The surface this nanobody covered in the models was a short helix, the loops on either side of it and parts of the neighboring strands, on a DUF1971 domain-containing protein from Erythrobacteraceae. All structures and binding outcomes here were computed, and none was measured.

Target sequence: MSEARLKTYRQIGPFDETSLPAGLLAEHRLKPGTWGRLEMIAGAVMLVWDDEAGGRERLSAGDIARIPPQRPHHLEPEGPFTLSIAFQRPA

Starting nanobody: QVQLQESGGGLVQAGGSLRLSCKASGIIFSIYDMTWYRQAPGKERELVALITDGGAIKTVDSVKGRFTISRDNVQNTVYLEMNNLKPEDTAVYYCNAFDLEDFESYWGQGTQVTVSS

Computed backbone of the complex, before any changes:
């Protein structure tokens, strides 16, 4: 599924270090059929992939990350930040 | 609709132990992140421990090594095992269930924990 064919069905945020849902800071995954679009507004966080493939992506202001369904991950903040999250599904 | 009922609070001497339980009423307990918060009089509510729907755990530094969160998806219950309790742990403890994708949050009524010196 290409990103161009996803439609947002829910937008949450913006969040800062005091308002971010705590579950995002521990390994979690999106439900089947749901993509996440994480948009960094200010500051930086590390997006950490918790599956066998692994990987870490540093996200800073202006960066956008796409999170596929069911792939385990968590965020590690790197100081003050602001970010927003959209949940998407195929159009 | 998820409804949460905490139990297991009470009065305990410093150094003692308590086990809090939070039983959920509802049919999809396994998809919720479960969190214990606490609030002492005159203070802000603070996160104590979290267990995600997948079983990942986060515990705040002030209780690390003393408190353990766990969940039982068959019994629809989340637990907080509290050991080596200190007077500063005195608070009302609240159970929270959170579903990120539906942005739904539910709170229990709280259970009082009082630790005497």
């Amino acid at each position: 599924m290409s990103e161009a064919r996803l439609k947002t069905y829910r937008q949450i945020g913006p969040f800062d270090e005091t308002s971010l849902p705590a579950g995002l800071l521990a390994e979690h995954r999106l439900k089947p059929g749901t993509w996440g679009r994480l948009e960094m507004i200010a500051g930086a966080v590390m997006l950490v992939w918790d599956d066998e493939a692994g990987g870490r992506e540093r996200l800073s202001a202006g960066d956008i990350a796409r999170i596929p369904p069911q792939r385990p991950h968590h965020l590690e903040p790197e100081g003050p930040f602001t970010l927003s999250i959209a949940f998407q599904r195929p159009a | 609709q998820v409804q949460l009922q905490e139990s297991g609070g009470g009065l305990v001497q410093a150094g003692g132990s308590l086990r809090l339980s939070c039983k959920a009423s509802g049919i999809i307990f396994s998809i919720y992140d479960m969190t214990w918060y606490r609030q002492a009089p005159g203070k802000e509510r603070e996160l104590v421990a979290l267990i995600t729907d997948g079983g990942a755990i986060k515990t705040v530094d002030s209780v690390k090594g003393r408190f353990t969160i766990s969940r039982d998806n068959v019994q629809n219950t989340v637990y907080l095992e509290m050991n080596n309790l200190k007077p500063e742990d005195t608070a009302v403890y609240y159970c929270n269930a959170f579903d990120l994708e539906d942005f739904e949050s539910y709170w229990g009524q709280g259970t009082q924990v009082t630790v005497s010196s």

Numbering runs sequentially along each chain, without an antibody scheme. At the start, the binder's CDR2 lay along target residues Ala22 to Glu27. In CDR3, Leu100 sat in a hydrophobic patch formed by the target's Ile12, Pro21, Leu24 and Phe87, while Glu101 made hydrogen bonds to the target's Arg10, Lys31 and Thr34.

## Mutant 1: D53K/D102E

With D53K/D102E, predicted binding was stronger than for the starting design. In CDR3, Asp102 had only grazed target Arg10, whereas the longer Glu102 formed salt bridges with both Arg10 and Lys31. Position 53 in CDR2 had no lasting contact before or after. Binder Asp99 lost its own bridge to target Lys31, and binder Thr52 and Glu101 each lost a hydrogen bond. The new bridges are a plausible source of the gain, but the swaps were not separated. Both were carried forward.

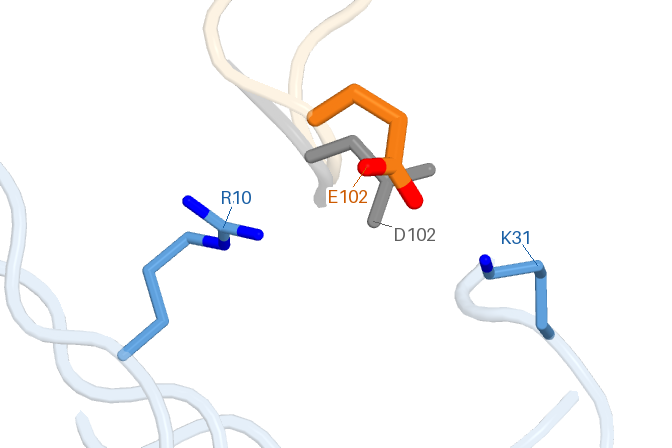
D102E beside target Arg10 and Lys31, with the old side chain in gray, the new one in orange and target residues in blue. Throughout, dashed lines are the polar contacts of just the one model drawn; some don't hold up in repeat predictions, and the text doesn't count them.

## Mutant 2: D33H/K58L

D33H/K58L left computed binding about level with the best design so far. His33 in CDR1 rested against target Gly23, which Asp33 had only brushed, and Leu58 in CDR2 took over the lysine's contact with target Leu25. Binder Thr52 gained contacts while Leu100 and Glu101 lost some, so the changes may have offset each other. Neither swap was kept.

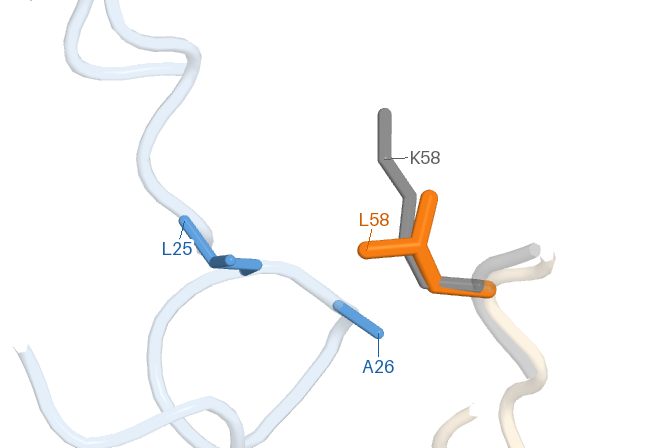
K58L with target Leu25 and Ala26.

## Mutant 3: T52Y

T52Y was predicted to destabilize the complex severely. Thr52 in CDR2 had lightly touched target Gly23, Ala26 and Glu27, and the mutant could not be placed reliably on the target. A tyrosine ring may be too bulky so close to the helix, and threonine stayed.

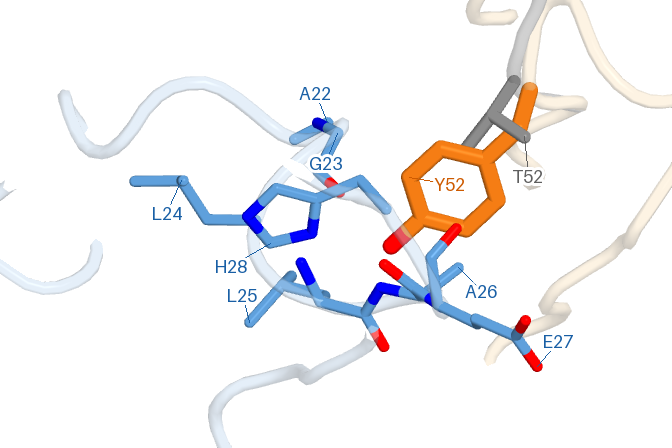
T52Y laid onto the earlier design's pose, with target residues Ala22 through His28.

## Mutant 4: L50W/E101H

Computed binding went down sharply with L50W/E101H, and no dependable bound structure emerged. Leu50 in CDR2 had fitted against target Ala22 and Gly23. Binder Glu101 had lain against target Leu30, Lys31 and Phe87, with hydrogen bonds to Arg10 and the Lys31 backbone. Tryptophan could crowd the helix, and histidine could miss glutamate's hydrogen-bond geometry, so either might explain the loss. The pair was dropped.

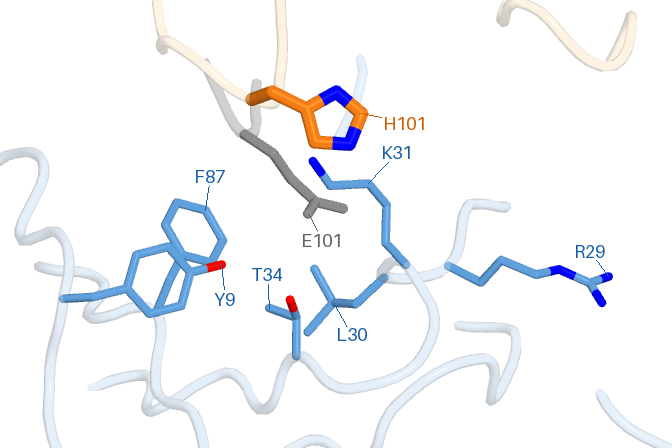
E101H superimposed on the earlier design's pose, near target Leu30, Lys31, Thr34 and Phe87.

## Mutant 5: E102W

Predicted binding was far weaker after E102W. The swap removed the binder carboxylate that had bridged target Arg10 and Lys31, and the binding mode became uncertain. A large neutral ring probably suits these two positive side chains poorly, and Glu102 was retained.

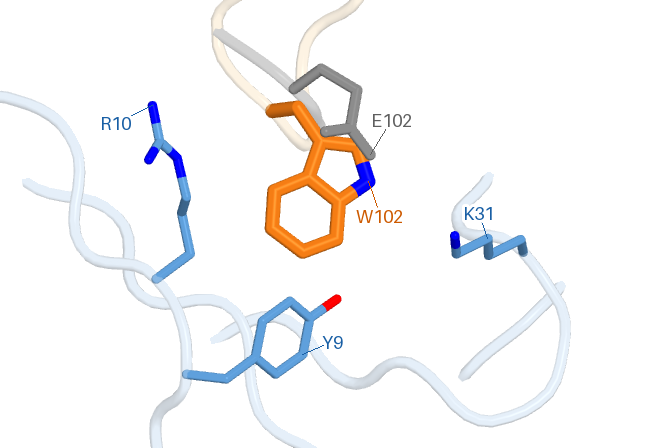
E102W with target Tyr9, Arg10 and Lys31.

## Mutant 6: K58S

K58S sent computed binding steeply down and was discarded. Binder Lys58 had leaned on target Leu25, as lysine can through its long hydrocarbon stem. No trustworthy pose was available for the mutant, but serine is probably too short to cover that leucine.

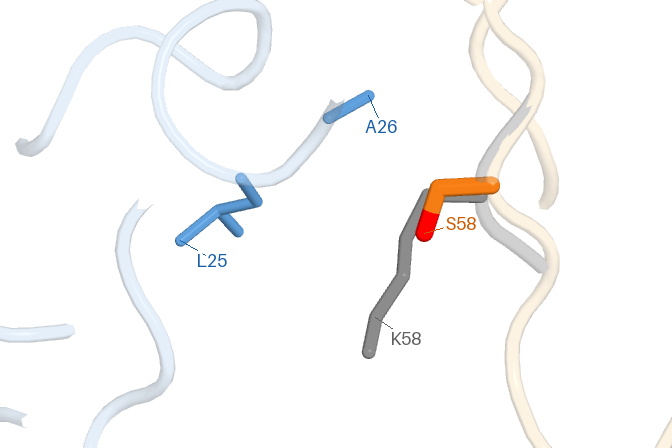
K58S next to target Leu25 and Ala26.

## Mutant 7: F98V

F98V made essentially no difference to predicted binding and was not adopted. Phe98 in CDR3 had rested on target Pro21, while the smaller valine made no persistent contact. Binder Asp33 meanwhile settled against target Gly23. The aromatic ring therefore seemed dispensable.

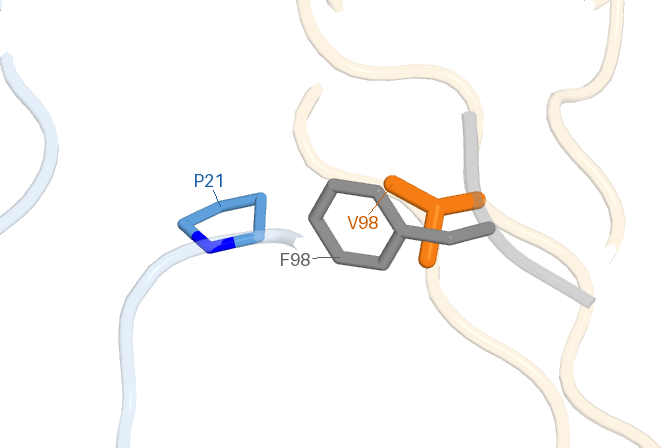
F98V beside target Pro21.

## Mutant 8: K58Y

K58Y was predicted to stabilize the complex. Binder Tyr58 kept the contact with target Leu25, and binder Leu47 gained one with target Ala22. A broad ring may cover a leucine better than a flexible lysine does, which would also fit the poor result with serine. Tyr58 joined the best design so far.

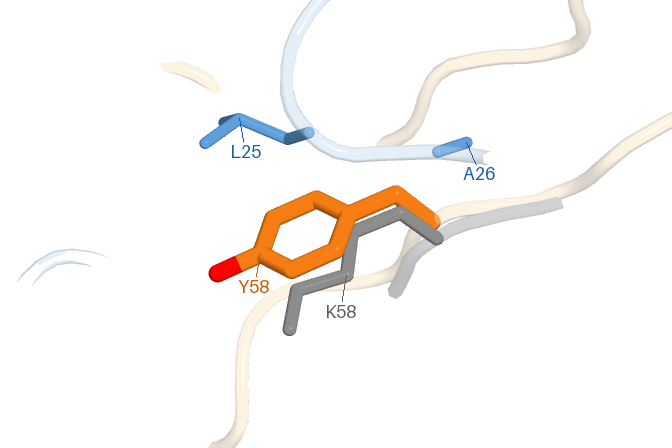
K58Y with target Leu25 and Ala26.

## Mutant 9: L100I

With L100I, predicted binding became much weaker. Binder Leu100 had touched target Pro21, Leu24 and Phe87, whereas Ile100 touched Leu24 and His28, and binder Phe103 took up the contacts with Pro21 and Phe87. In CDR2, Ala56 lost target Ala26 and Glu27, and Tyr58 lost target Leu25. Isoleucine branches closer to the backbone than leucine, and in this setting it apparently rearranged CDR3 at the expense of CDR2. The mutant was set aside.

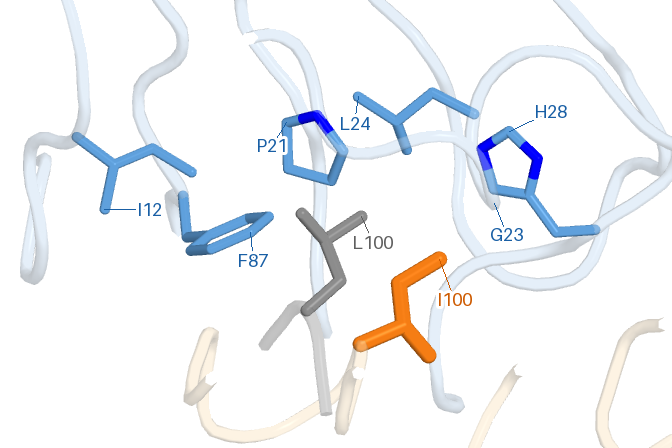
L100I among target Ile12, Pro21, Gly23, Leu24, His28 and Phe87.

## Mutant 10: T52S/Y58M

T52S/Y58M brought computed binding down a long way. In CDR2, Ser52 kept only a faint contact with target Glu27, Met58 still reached target Leu25, and Ala56 lost target Ala26. Giving up a methyl group and a ring may have loosened the loop, though such modest contact changes do not fully explain the drop. Neither swap was kept.

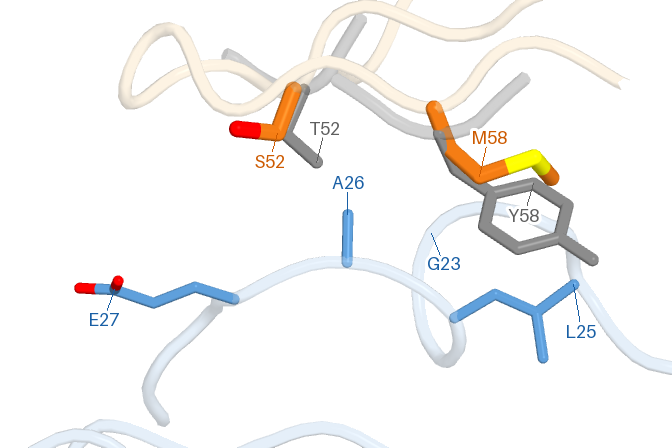
Y58M and T52S with target Gly23, Leu25, Ala26 and Glu27.

## Mutant 11: T35M/F98V/F103D

The triple swap T35M/F98V/F103D was predicted to destabilize the complex greatly and was dropped. Met35 in CDR1 made fuller contact with target Ala22, but binder Val98 lost target Pro21. Binder Asp103 lay against target Arg10, leaving the target's Ile12 and Phe15, which phenylalanine had covered. Contacts gained by binder Thr52 and Asp99 did not compensate. F98V had been neutral earlier, so suspicion falls on bulk at 35 or a charge beside the hydrophobic patch, though neither was isolated.

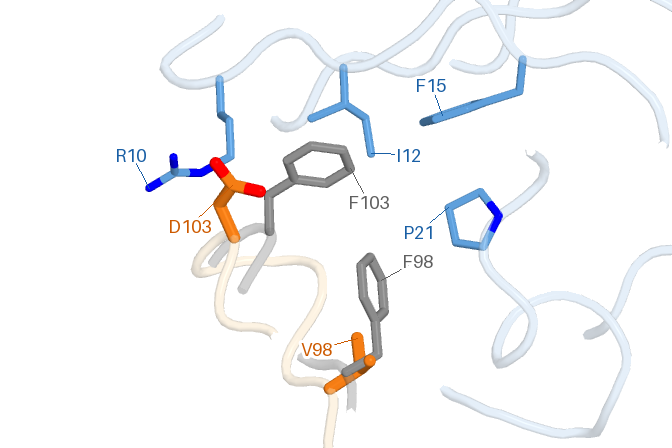
F103D and F98V with target Arg10, Ile12, Phe15 and Pro21.

## Mutant 12: L100I/F103N/S105N

Computed binding went up with L100I/F103N/S105N, and all three CDR3 swaps were carried forward. Ile100 now lay against target Pro21, Gly23 and Leu24, giving up Phe87. Binder Asn103 kept target Ile12 but not Phe15, and position 105 had no stable contact in either form. This time the CDR2 contacts survived. Perhaps removing the ring at 103 let isoleucine settle on the helix without displacing the rest of the binder.

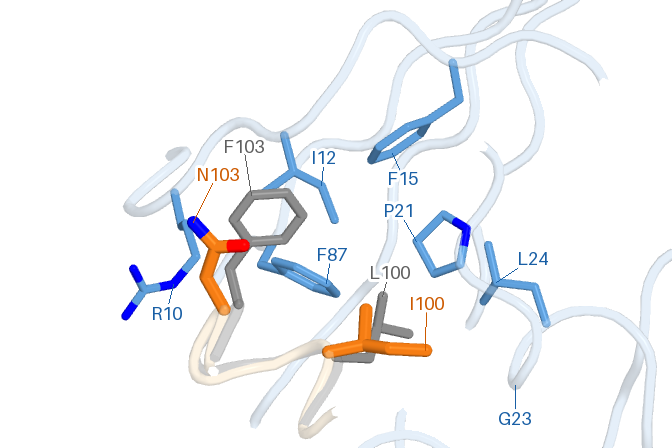
L100I and F103N with target Ile12, Phe15, Pro21, Gly23, Leu24 and Phe87.

## Mutant 13: I100L

The reversal I100L weakened predicted binding. Binder Leu100 reached target Ile12 and Phe87 as well as Pro21 and Leu24, but lost Gly23, so touching more residues was no advantage. This single swap showed that isoleucine was favored alongside binder Asn103 and Asn105, the opposite of the preference in mutant 9. Ile100 stayed.

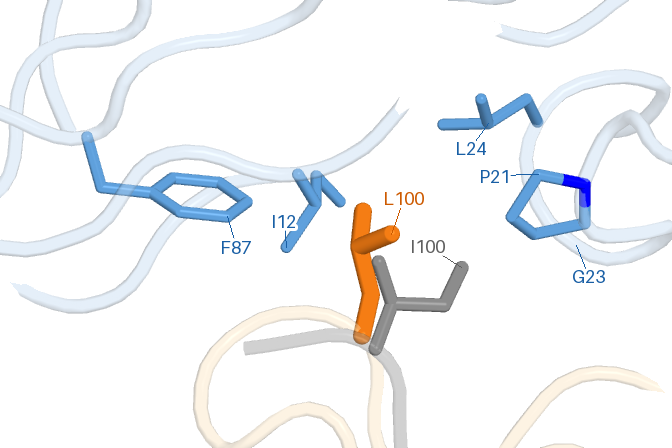
I100L with target Ile12, Pro21, Gly23, Leu24 and Phe87.

## Mutant 14: F98Q

Predicted binding grew stronger with F98Q, which entered the best design so far. Binder Gln98 rested on target Pro21 as phenylalanine had, so the contacts do not explain the gain. One possibility is that glutamine offers the reach that valine lacked, with a tip better suited to water than an aromatic ring.

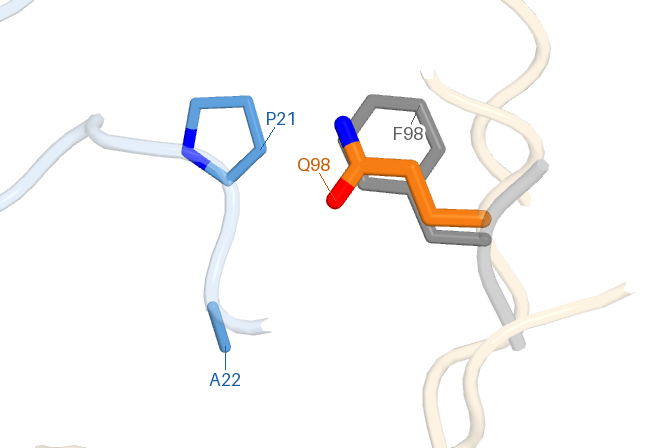
F98Q beside target Pro21 and Ala22.

## Mutant 15: K53S/Y58K/I100L

K53S/Y58K/I100L drove computed binding far down and was rejected. Binder Ser53 made no regular contact, Lys58 remained on target Leu25, and Leu100 again traded target Gly23 for Ile12 and Phe87. Elsewhere, binder Gln98 lost target Pro21, Asn103 lost target Ile12, and Glu102 lost its salt bridge to target Arg10. Two of the swaps undid favorable changes and their costs may have added up, while the part played by K53S is unknown.

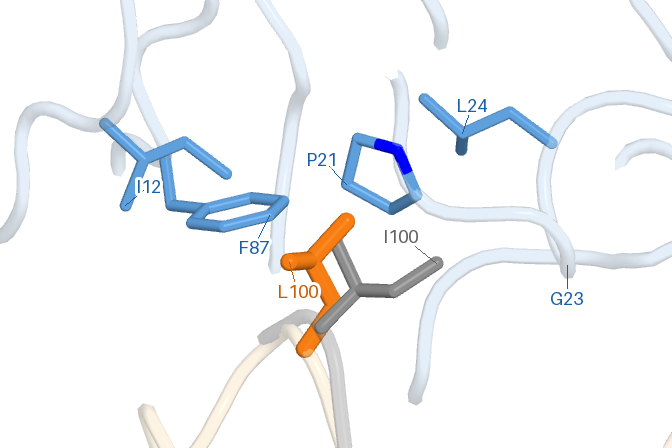
I100L among target Ile12, Pro21, Gly23, Leu24 and Phe87.

## Mutant 16: D33Q/T35N/E101I

For D33Q/T35N/E101I, predicted binding was much weaker, with no credible bound arrangement. In CDR1, Asp33 and Thr35 had sat against target Gly23 and Ala22, where larger side chains may not fit. Isoleucine at binder position 101 also lacks a side-chain acceptor for a hydrogen bond to the backbone of target Lys31. Any of the three could have contributed, and none was kept.

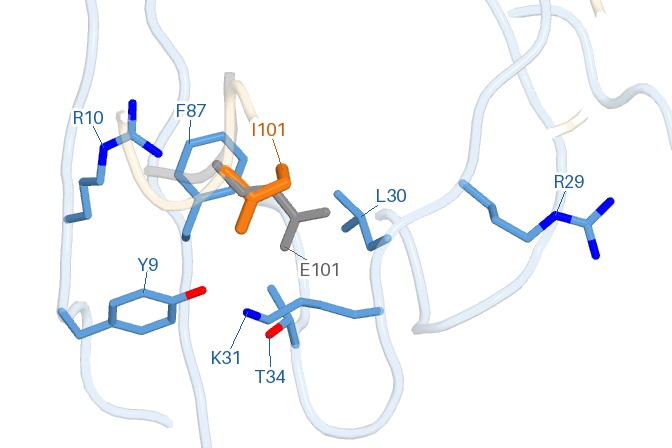
E101I near target Arg10, Leu30, Lys31, Thr34 and Phe87.

## The final design and what the predictions favor

The best design overall was mutant 14, which carried D53K/K58Y/F98Q/L100I/D102E/F103N/S105N. Its predicted binding was far stronger than that of the starting nanobody, and its interface was modelled with confidence.

Final sequence: QVQLQESGGGLVQAGGSLRLSCKASGIIFSIYDMTWYRQAPGKERELVALITKGGAIYTVDSVKGRFTISRDNVQNTVYLEMNNLKPEDTAVYYCNAQDIEENENYWGQGTQVTVSS

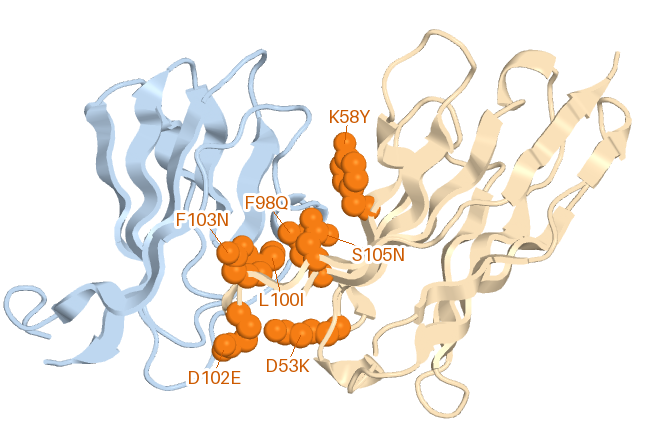
The whole final complex, with the target in pale blue, the binder in pale orange and side chains that differ from the start as orange spheres.

Over the target helix, the predictions favored tyrosine at binder position 58 to cover target Leu25, with Asp33, Thr35, Leu50, Thr52 and Ala56 left in place on the binder. In CDR3 they favored glutamine at 98 against target Pro21 and an aliphatic residue at 100 against target Pro21 and Leu24. That residue depended on its neighbors: leucine did better with Phe103 and Ser105, and isoleucine with Asn103 and Asn105, the best combination tried. The target's Arg10 and Lys31 called for an acidic partner, supplied by binder Glu102. Binder Glu101 also appeared worth preserving, although it was only replaced alongside other swaps.

The changes to avoid, according to the predictions, were a bulky ring at binder position 52, a short polar side chain at 58, a neutral aromatic at 102, and a swap at 100 made without regard to the rest of the loop.